# Mutating an antibody Fv against a LexA DNA-binding domain

The site considered here, on a Streptomyces protein containing a LexA repressor DNA-binding domain, mixes nonpolar side chains with charged groups and exposed backbone. A binder must cover the nonpolar surface while replacing the water it strips from the polar groups. Binding has not been measured, and every structure and outcome below is computed.

Target sequence: MRDLTDRQRRILAAIRSHIAKTGDAPTVREIGAAVGLSSSSSVLYQLRQPEEAGILTRSRYRTWSVRWA

Starting Fv: VH: EVQLVESGAEVKKPGASVKVSCKASGYTSTYGTTHWVRQAPGQRLEWMGWILPKYDITKYSQKFQDRVTITRDTSASTAYMELSSLRSEDTAIYYCARLEFRSVYTGGYRPVEETWYWGQGTLVTVSS VL: QSALTQPASVSGSPGQSITISCTGTSSDVGYGDFVSWFQQHPGKAPKLMLYDASNRASGVSSRFSGSKSGNTASLTISGLQAEDEADYYCSSQTRNETRVFGGGTKLTVL

Predicted complex (target, then binder):
């Protein structure tokens, strides 16, 4: 897999911060709000590569978690 | 295939520090994490922390966070774990372990497989 | 952070099935399906048997299966064989991006 873009890294940081702050994994809308992306499809597009690499996973409740641990 | 080779056994006195190295060879994934897990004689596995070498991101067990430092040298494909202020109860085998995820293509979808590679373990003995 | 709770020991005869439980909290076992199971023979490093609660690792016999409900995960070994005699650890990532292991279960095949 190619290196993550700055936007993708900011998205990963936003996911980690959300979980640290709230105890729950964020939805695509919560991720978008945190990183300034206006549409869910823009967020989902950015999440595809990290998800295929296995560093992100989506729950059946459409929330997103990092799998580094 | 990844192989992890740890540095040799160490004997230390209380109050000292130890630094164990973990050299990876073979093809490692860019975003895999290196974990440190210890096991005192006859005891359970105990997680200490992980590092993501690509971005130098670390996370530590709350129990060890004041005494453990995990670092890496990406040019040498090596991670390090340093444990300070050693006590006799720190006598244990210290494992490095690499967590990686592998894409497995089956029938038009892309499931992801979890994989762990383990070092051989490093015995650290703390005695006066 | 407390170890996940496993029975200290379990035994069975060749050909039988056994189940090992692993109980944690909503912050670890109950947080997603991030439970892995490791087998450890004496003097050796652990070996991954199951991940994501129920998926077998590559090369692991179909005699090994897993499940999870709420804060409890289970490993079932069917058709017990002498080589299954080992220590078994469950492990889970937590919502704080840490990892926790269970206390371990010694499986004896009689």
């Amino acid at each position: 897999m190619r290196d993550l873009t700055d936007r993708q890294r900011r998205i990963l940081a936003a996911i980690r911060s959300h979980i640290a702050k709230t105890g729950d994994a964020p939805t695509v809308r919560e991720i978008g709000a945190a990183v300034g992306l206006s549409s869910s499809s823009s967020v989902l597009y950015q999440l595809r590569q990290p998800e295929e690499a296995g560093i992100l996973t989506r729950s059946r409740y459409r929330t997103w978690s990092v799998r580094w641990a | 295939e990844v192989q992890l080779v740890e540095s040799g056994a160490e004997v230390k006195k209380p109050g000292a520090s130890v630094k164990v190295s973990c050299k990876a060879s073979g093809y490692t994934s860019t975003y895999g994490t290196t974990h440190w897990v210890r096991q005192a004689p006859g005891q359970r596995l105990e997680w200490m922390g992980w590092i993501l070498p690509k971005y130098d991101i670390t996370k530590y067990s709350q129990k060890f966070q004041d005494r453990v430092t995990i670092t890496r040298d990406t040019s040498a494909s090596t991670a390090y774990m340093e444990l300070s202020s050693l006590r006799s109860e720190d006598t244990a085998i210290y494992y490095c372990a690499r967590l990686e995820f592998r894409s497995v293509y089956t029938g038009g979808y892309r499931p992801v497989e979890e994989t762990w590679y383990w070092g051989q373990g490093t015995l650290v003995t703390v005695s006066s | 952070q407390s170890a996940l709770t496993q029975p200290a020991s379990v035994s069975g005869s060749p050909g039988q099935s056994i189940t090992i439980s692993c109980t944690g909290t909503s912050s670890d076992v109950g947080y997603g399906d991030f439970v892995s199971w490791f087998q450890q023979h004496p003097g050796k490093a652990p070996k991954l048997m199951l991940y994501d609660a129920s998926n077998r690792a590559s090369g692991v016999s179909s005699r090994f299966s897993g499940s999870k409900s709420g804060n409890t995960a289970s490993l079932t070994i069917s058709g017990l064989q002498a080589e299954d005699e080992a220590d078994y650890y469950c492990s889970s990532q937590t919502r704080n991006e840490t990892r926790v292991f269970g206390g371990g279960t010694k499986l004896t095949v009689l």

Binder residues carry H: (heavy) or L: (light), target residues have no prefix, and numbering is sequential along each chain. Initially, heavy-chain loops surround Trp68 and reach the target's N-terminus, while the light chain pairs charges with Arg16, Asp24 and Arg67. Each candidate is made from, and compared with, the baseline, the best design so far.

## H:T33R and H:L52H

H:T33R with H:L52H is predicted to be very harmful. Both original residues lie against Trp68, and H:Thr33 hydrogen-bonds to its backbone. The candidate has no reliable pose, but a long cation and a polar ring plausibly fit poorly around this indole.

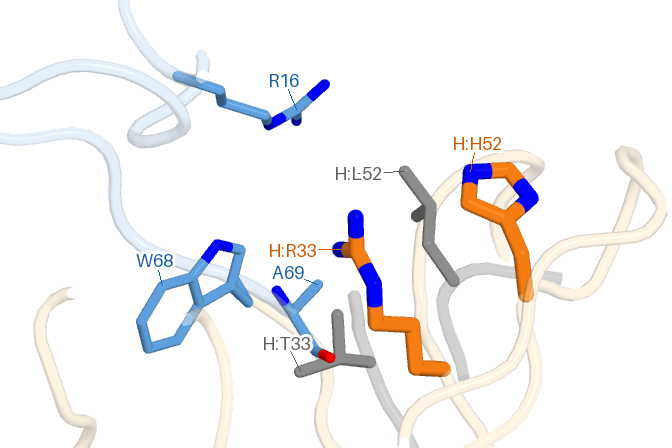
H:T33R and H:L52H near Arg16, Trp68 and Ala69, with old side chains gray, new ones orange and target residues blue. Each close-up shows one of several predicted models, with close polar atoms joined by dashes; the text goes by what most predictions agree on, which may be fewer bonds.

## L:R95I and L:E97Y

With L:R95I and L:E97Y, the candidate ranks lower. The baseline has salt bridges from L:Arg95 to Asp24 and from L:Glu97 to Arg16. The new pose is uncertain, but neither uncharged replacement can preserve its bridge.

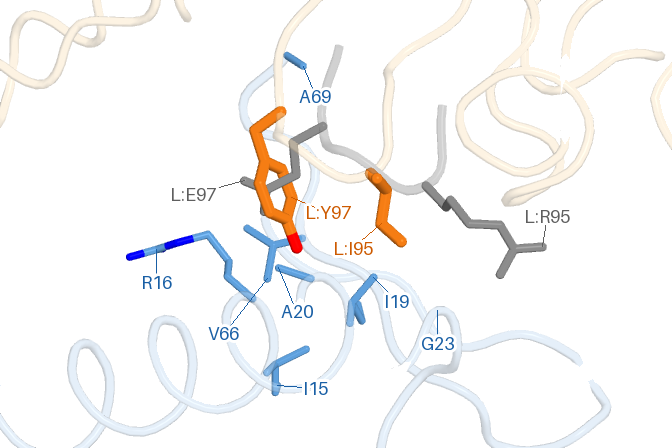
L:R95I and L:E97Y with Arg16, Ile19, Gly23 and Val66.

## H:T30K and H:I57W

H:T30K and H:I57W are predicted to improve binding, and both enter the baseline. Where threonine had no stable contact, H:Lys30 pairs with Asp3 and hydrogen-bonds to the Met1 backbone. H:Trp57 retains isoleucine's contact with Trp68, and its broad ring also reaches Arg16. Either mutation could account for the gain.

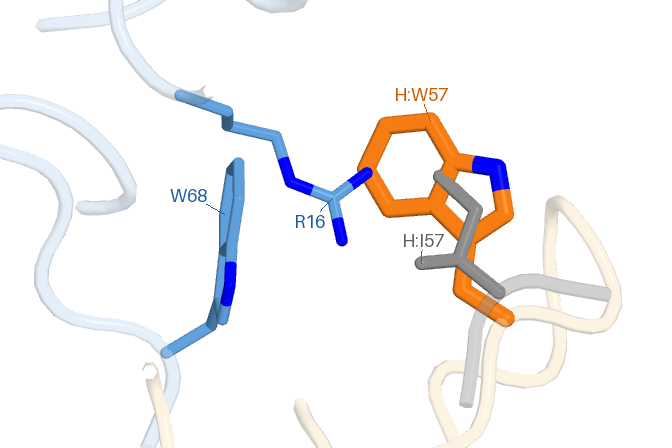
H:I57W beside Arg16 and Trp68.

## L:G32L and L:A53V

The candidate carrying L:G32L and L:A53V ranks far higher and becomes the baseline. In CDR-L1, L:Leu32 rests against Ser59 and Tyr61, where glycine made no lasting contact, and L:Phe34 gains Ser65. Neither alanine nor valine at L:53 steadily engages the target. Added packing is the likelier explanation, although the mutations are not separated.

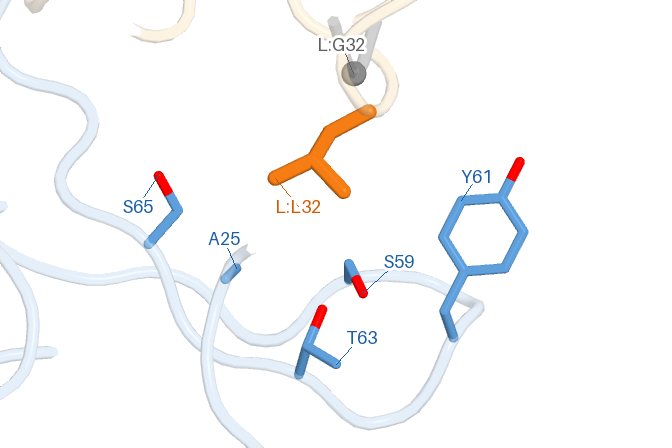
L:G32L with Ser59, Tyr61 and Ser65.

## H:H35Y and H:R110Y

Combining H:H35Y and H:R110Y makes binding much less likely, by the model. In the baseline, H:His35 touches Ala69 and H:Arg110 forms a salt bridge with Glu52. No dependable pose emerges; tyrosine may crowd the first position, and it removes the charge at the second.

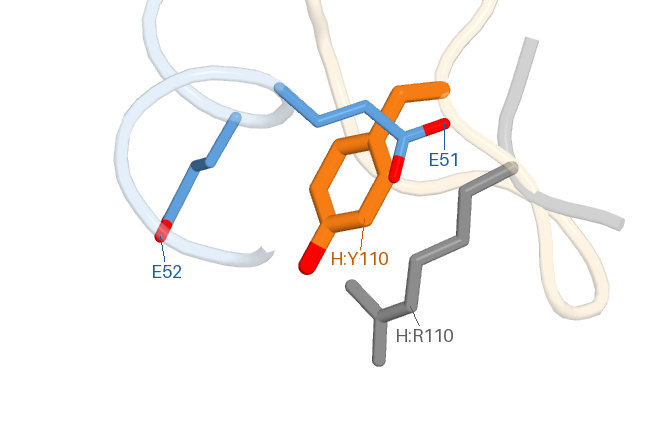
H:R110Y near Glu51 and Glu52.

## H:K59Y and L:T98V

H:K59Y plus L:T98V ranks far lower. H:Lys59 only grazes Arg16, as L:Thr98 does Ala69, and the candidate cannot be placed with confidence. Such marginal contacts do not explain so large a loss.

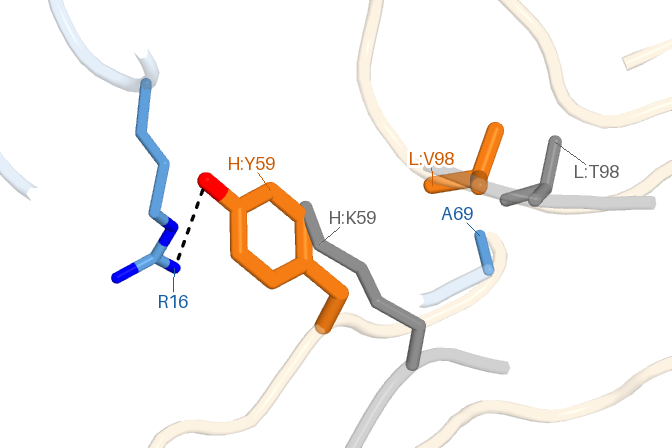
H:K59Y and L:T98V with Arg16 and Ala69.

## H:K30V and L:R95S

H:K30V and L:R95S together are predicted to impair binding. Valine gives up the Asp3 salt bridge and the Met1 backbone bond, while serine gives up the Asp24 bridge and the Gly23 backbone bond. Both merely brush the target, suggesting that these aspartates favor long, cationic partners.

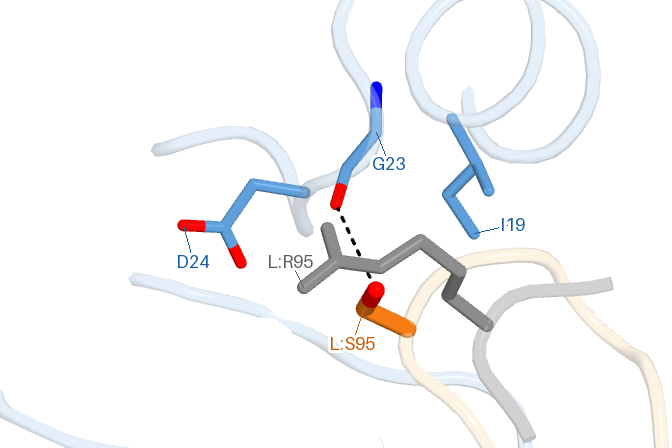
L:R95S beside Ile19, Gly23 and Asp24.

## H:Y31E and H:W57D

The model rates H:Y31E with H:W57D as very harmful. In the baseline, H:Tyr31 covers Met1, Leu4 and Ile55, and H:Trp57 covers Leu12 and Trp68. The candidate's pose is unresolved, but carboxylates would probably be costly to bury against these nonpolar patches.

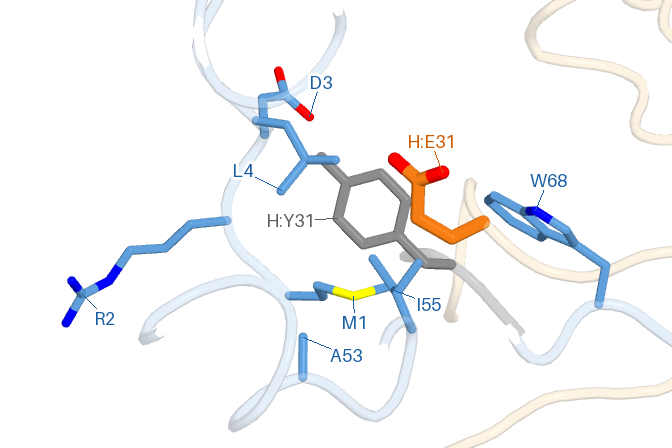
H:Y31E with Met1, Asp3, Leu4 and Ile55.

## H:K59N and L:D33P

After H:K59N and L:D33P, the design ranks lower. Asparagine loses lysine's faint contact with Arg16, and proline removes the salt bridge from L:Asp33 to Arg60. The bridge between L:Glu97 and Arg16 also disappears, so reduced charge pairing is a reasonable explanation.

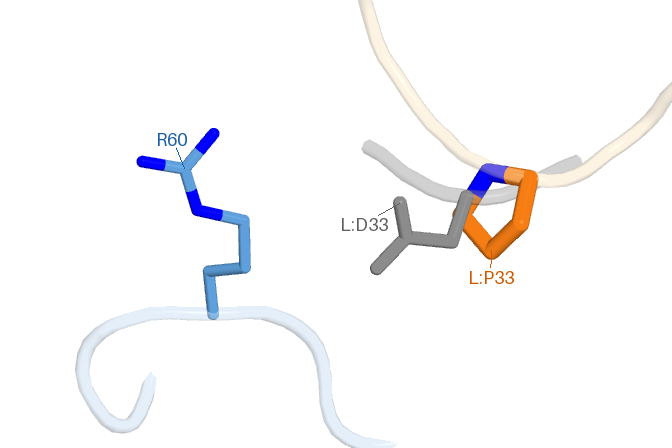
L:D33P near Arg60.

## H:Y55T and L:F34I

H:Y55T and L:F34I are predicted to impair binding severely. H:Thr55 still touches Arg9 but lacks tyrosine's hydrogen bond to it. L:Ile34 retains Arg67 while losing phenylalanine's contacts with Thr57 and Ser65. The smaller, branched side chains apparently cannot match the reach of the rings.

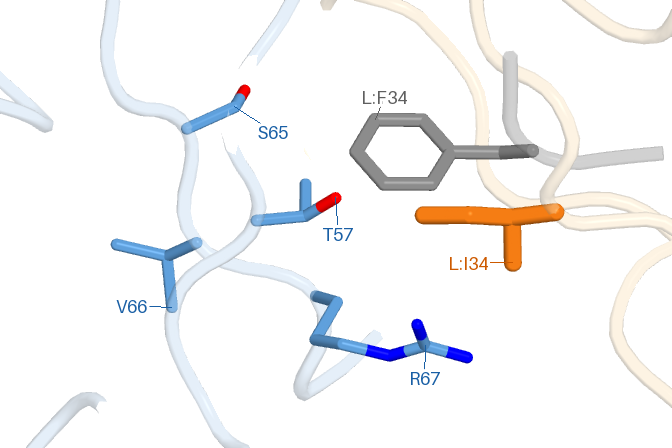
L:F34I with Thr57, Ser65, Val66 and Arg67.

## H:Y31Q and L:Q93W

A candidate with H:Y31Q and L:Q93W is far less likely to bind, by the model. It lacks both the ring covering Met1, Leu4 and Ile55 and the L:Gln93 amide that bonds to the backbone of Arg67 and Ala69. With no trustworthy pose, lost packing and crowding by tryptophan remain conjectures.

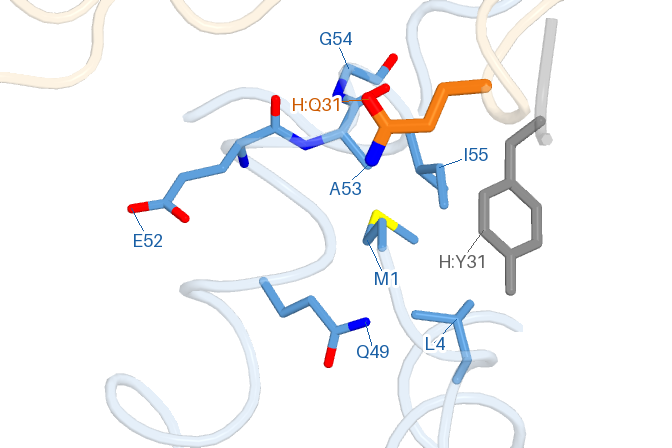
H:Y31Q laid onto the baseline pose, near Met1, Leu4 and Ile55.

## L:T98A and L:R99S

L:T98A with L:R99S ranks much lower. Position L:98 skims Ala69 before and after, whereas serine at L:99 loses arginine's hydrogen bond to the Ala69 backbone. Because Ala69 ends the modelled chain, a long cationic donor may suit it especially well.

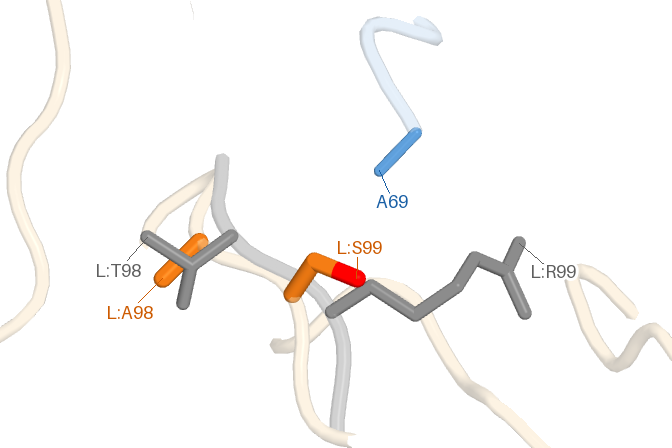
L:T98A and L:R99S beside Ala69.

## H:L52F and H:P111T

H:L52F and H:P111T are predicted to be helpful, and both join the baseline. Phenylalanine, like leucine, lies against Trp68, while H:111 has no persistent contact in either form. Elsewhere, H:Trp57 gains Ala13, the H:Thr58 backbone bonds to Arg16, and H:Arg110 shifts from Glu52 to Glu51. Aromatic packing or a relaxed CDR-H3 could be responsible.

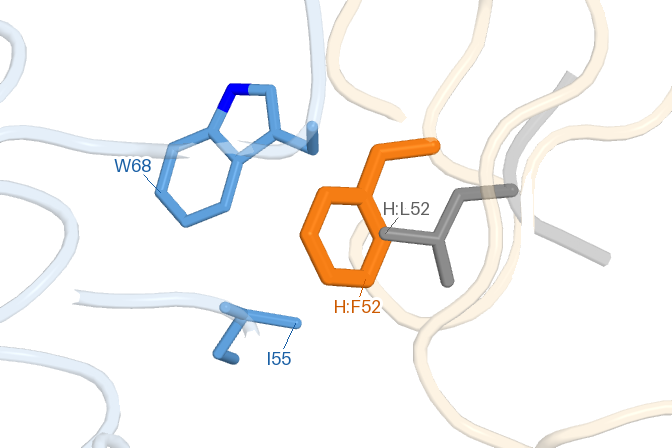
H:L52F with Ile55 and Trp68.

## L:L32Y and L:F34Y

Introducing L:L32Y and L:F34Y is predicted to be very harmful. Position L:32 trades Ser59 for Ser65, and L:Tyr34 gains a hydrogen bond to Ser65 but loses Thr57. Across the interface, H:Tyr31 leaves Leu4 for Gln49 and Pro50, suggesting that the added bulk displaces the binder.

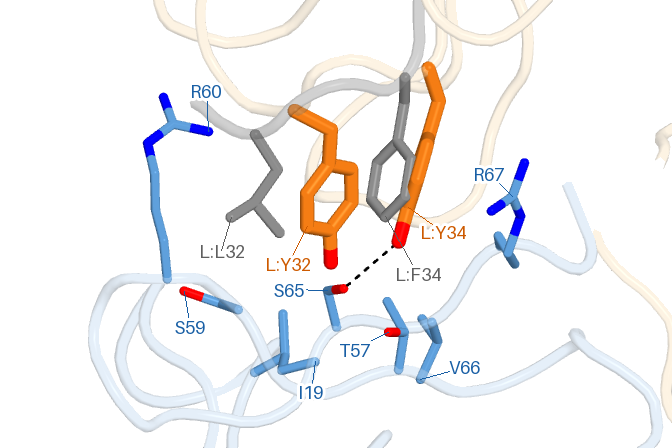
L:L32Y and L:F34Y near Thr57, Ser59, Ser65 and Arg67.

## H:W57I and L:Q93I

With H:W57I and L:Q93I, the candidate ranks far lower. Tryptophan spans Leu12, Ala13, Arg16 and Trp68, whereas the restored isoleucine scarcely reaches the last two. L:Ile93 keeps glutamine's packing but cannot bond to the Arg67 backbone. Both losses may contribute.

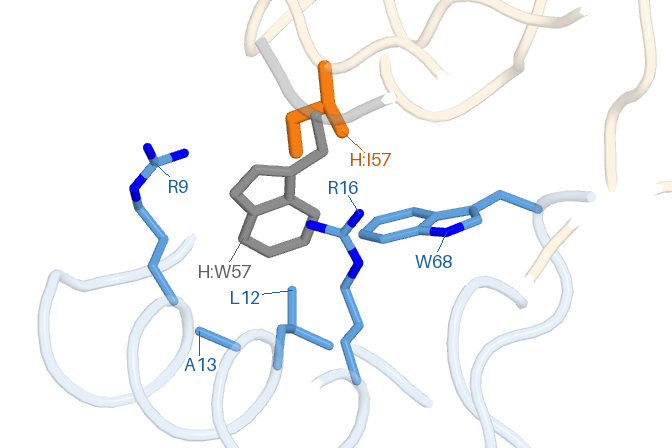
H:W57I with Leu12, Ala13, Arg16 and Trp68.

## H:Y105F and L:Y31R

By the model, H:Y105F and L:Y31R make binding much less likely. H:Phe105 loses only a glancing contact with Glu52. L:Arg31 replaces tyrosine's hydrogen bond to Asp24 with a salt bridge and also bonds to the Thr22 backbone. These local contacts do not explain the result, though the withdrawal of H:Trp57 from Leu12 and Ala13 may matter.

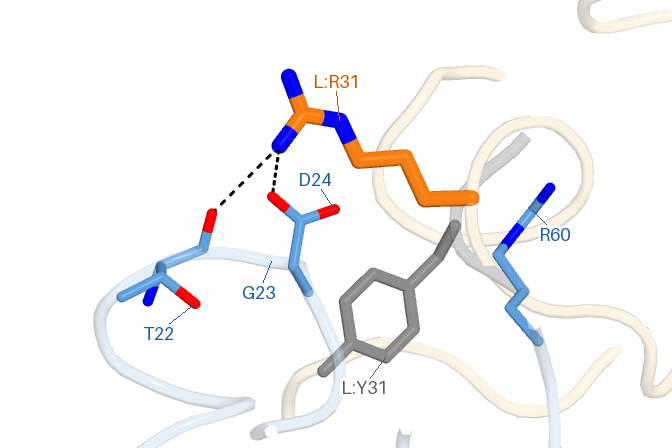
L:Y31R near Thr22, Gly23, Asp24 and Arg60, with the baseline laid onto the candidate's pose.

## The final design and its interface

The best design carries H:T30K, H:L52F, H:I57W, H:P111T, L:G32L and L:A53V. It ranks far higher than the start, with a confidently predicted interface.

Final Fv: VH: EVQLVESGAEVKKPGASVKVSCKASGYTSKYGTTHWVRQAPGQRLEWMGWIFPKYDWTKYSQKFQDRVTITRDTSASTAYMELSSLRSEDTAIYYCARLEFRSVYTGGYRTVEETWYWGQGTLVTVSS VL: QSALTQPASVSGSPGQSITISCTGTSSDVGYLDFVSWFQQHPGKAPKLMLYDVSNRASGVSSRFSGSKSGNTASLTISGLQAEDEADYYCSSQTRNETRVFGGGTKLTVL

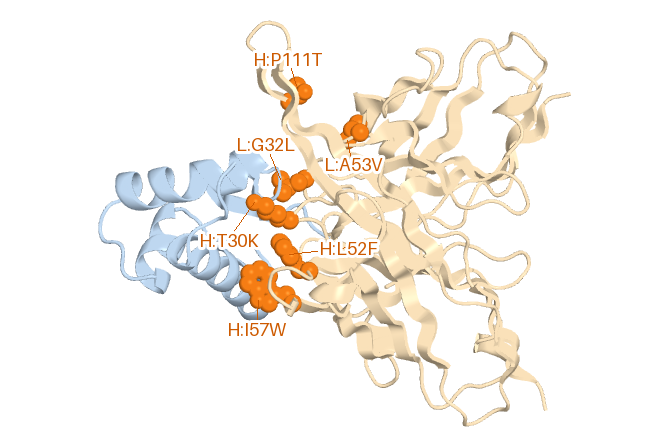
The final complex, with the target pale blue, the binder pale orange and side chains that differ from the start as orange spheres.

Because the mutations come in pairs, preferences at single positions are inferences. The predictions favor an aromatic enclosure for Trp68, built from H:Trp50, H:Phe52 and H:Trp57, with the last extending to the helix bearing Leu12 and Arg16. They also favor H:Tyr31 over Met1, Leu4 and Ile55, H:Tyr55 against Arg9, and nonpolar L:Leu32 and L:Phe34 on the target's strands.

Around this packing, the preferred side chains are polar. H:Thr33, H:His35, L:Gln93 and L:Arg99 supply hydrogen bonds to the backbone from Arg67 to Ala69. Cations at H:30 and L:95 meet Asp3 and Asp24, and an anion at L:97 meets Arg16.

The predictions disfavor neutralizing those charges, replacing the backbone-binding residues, exchanging interface rings for smaller or charged side chains, and placing tyrosines at both L:32 and L:34. A new hydrogen bond or salt bridge appears insufficient when established packing is lost elsewhere.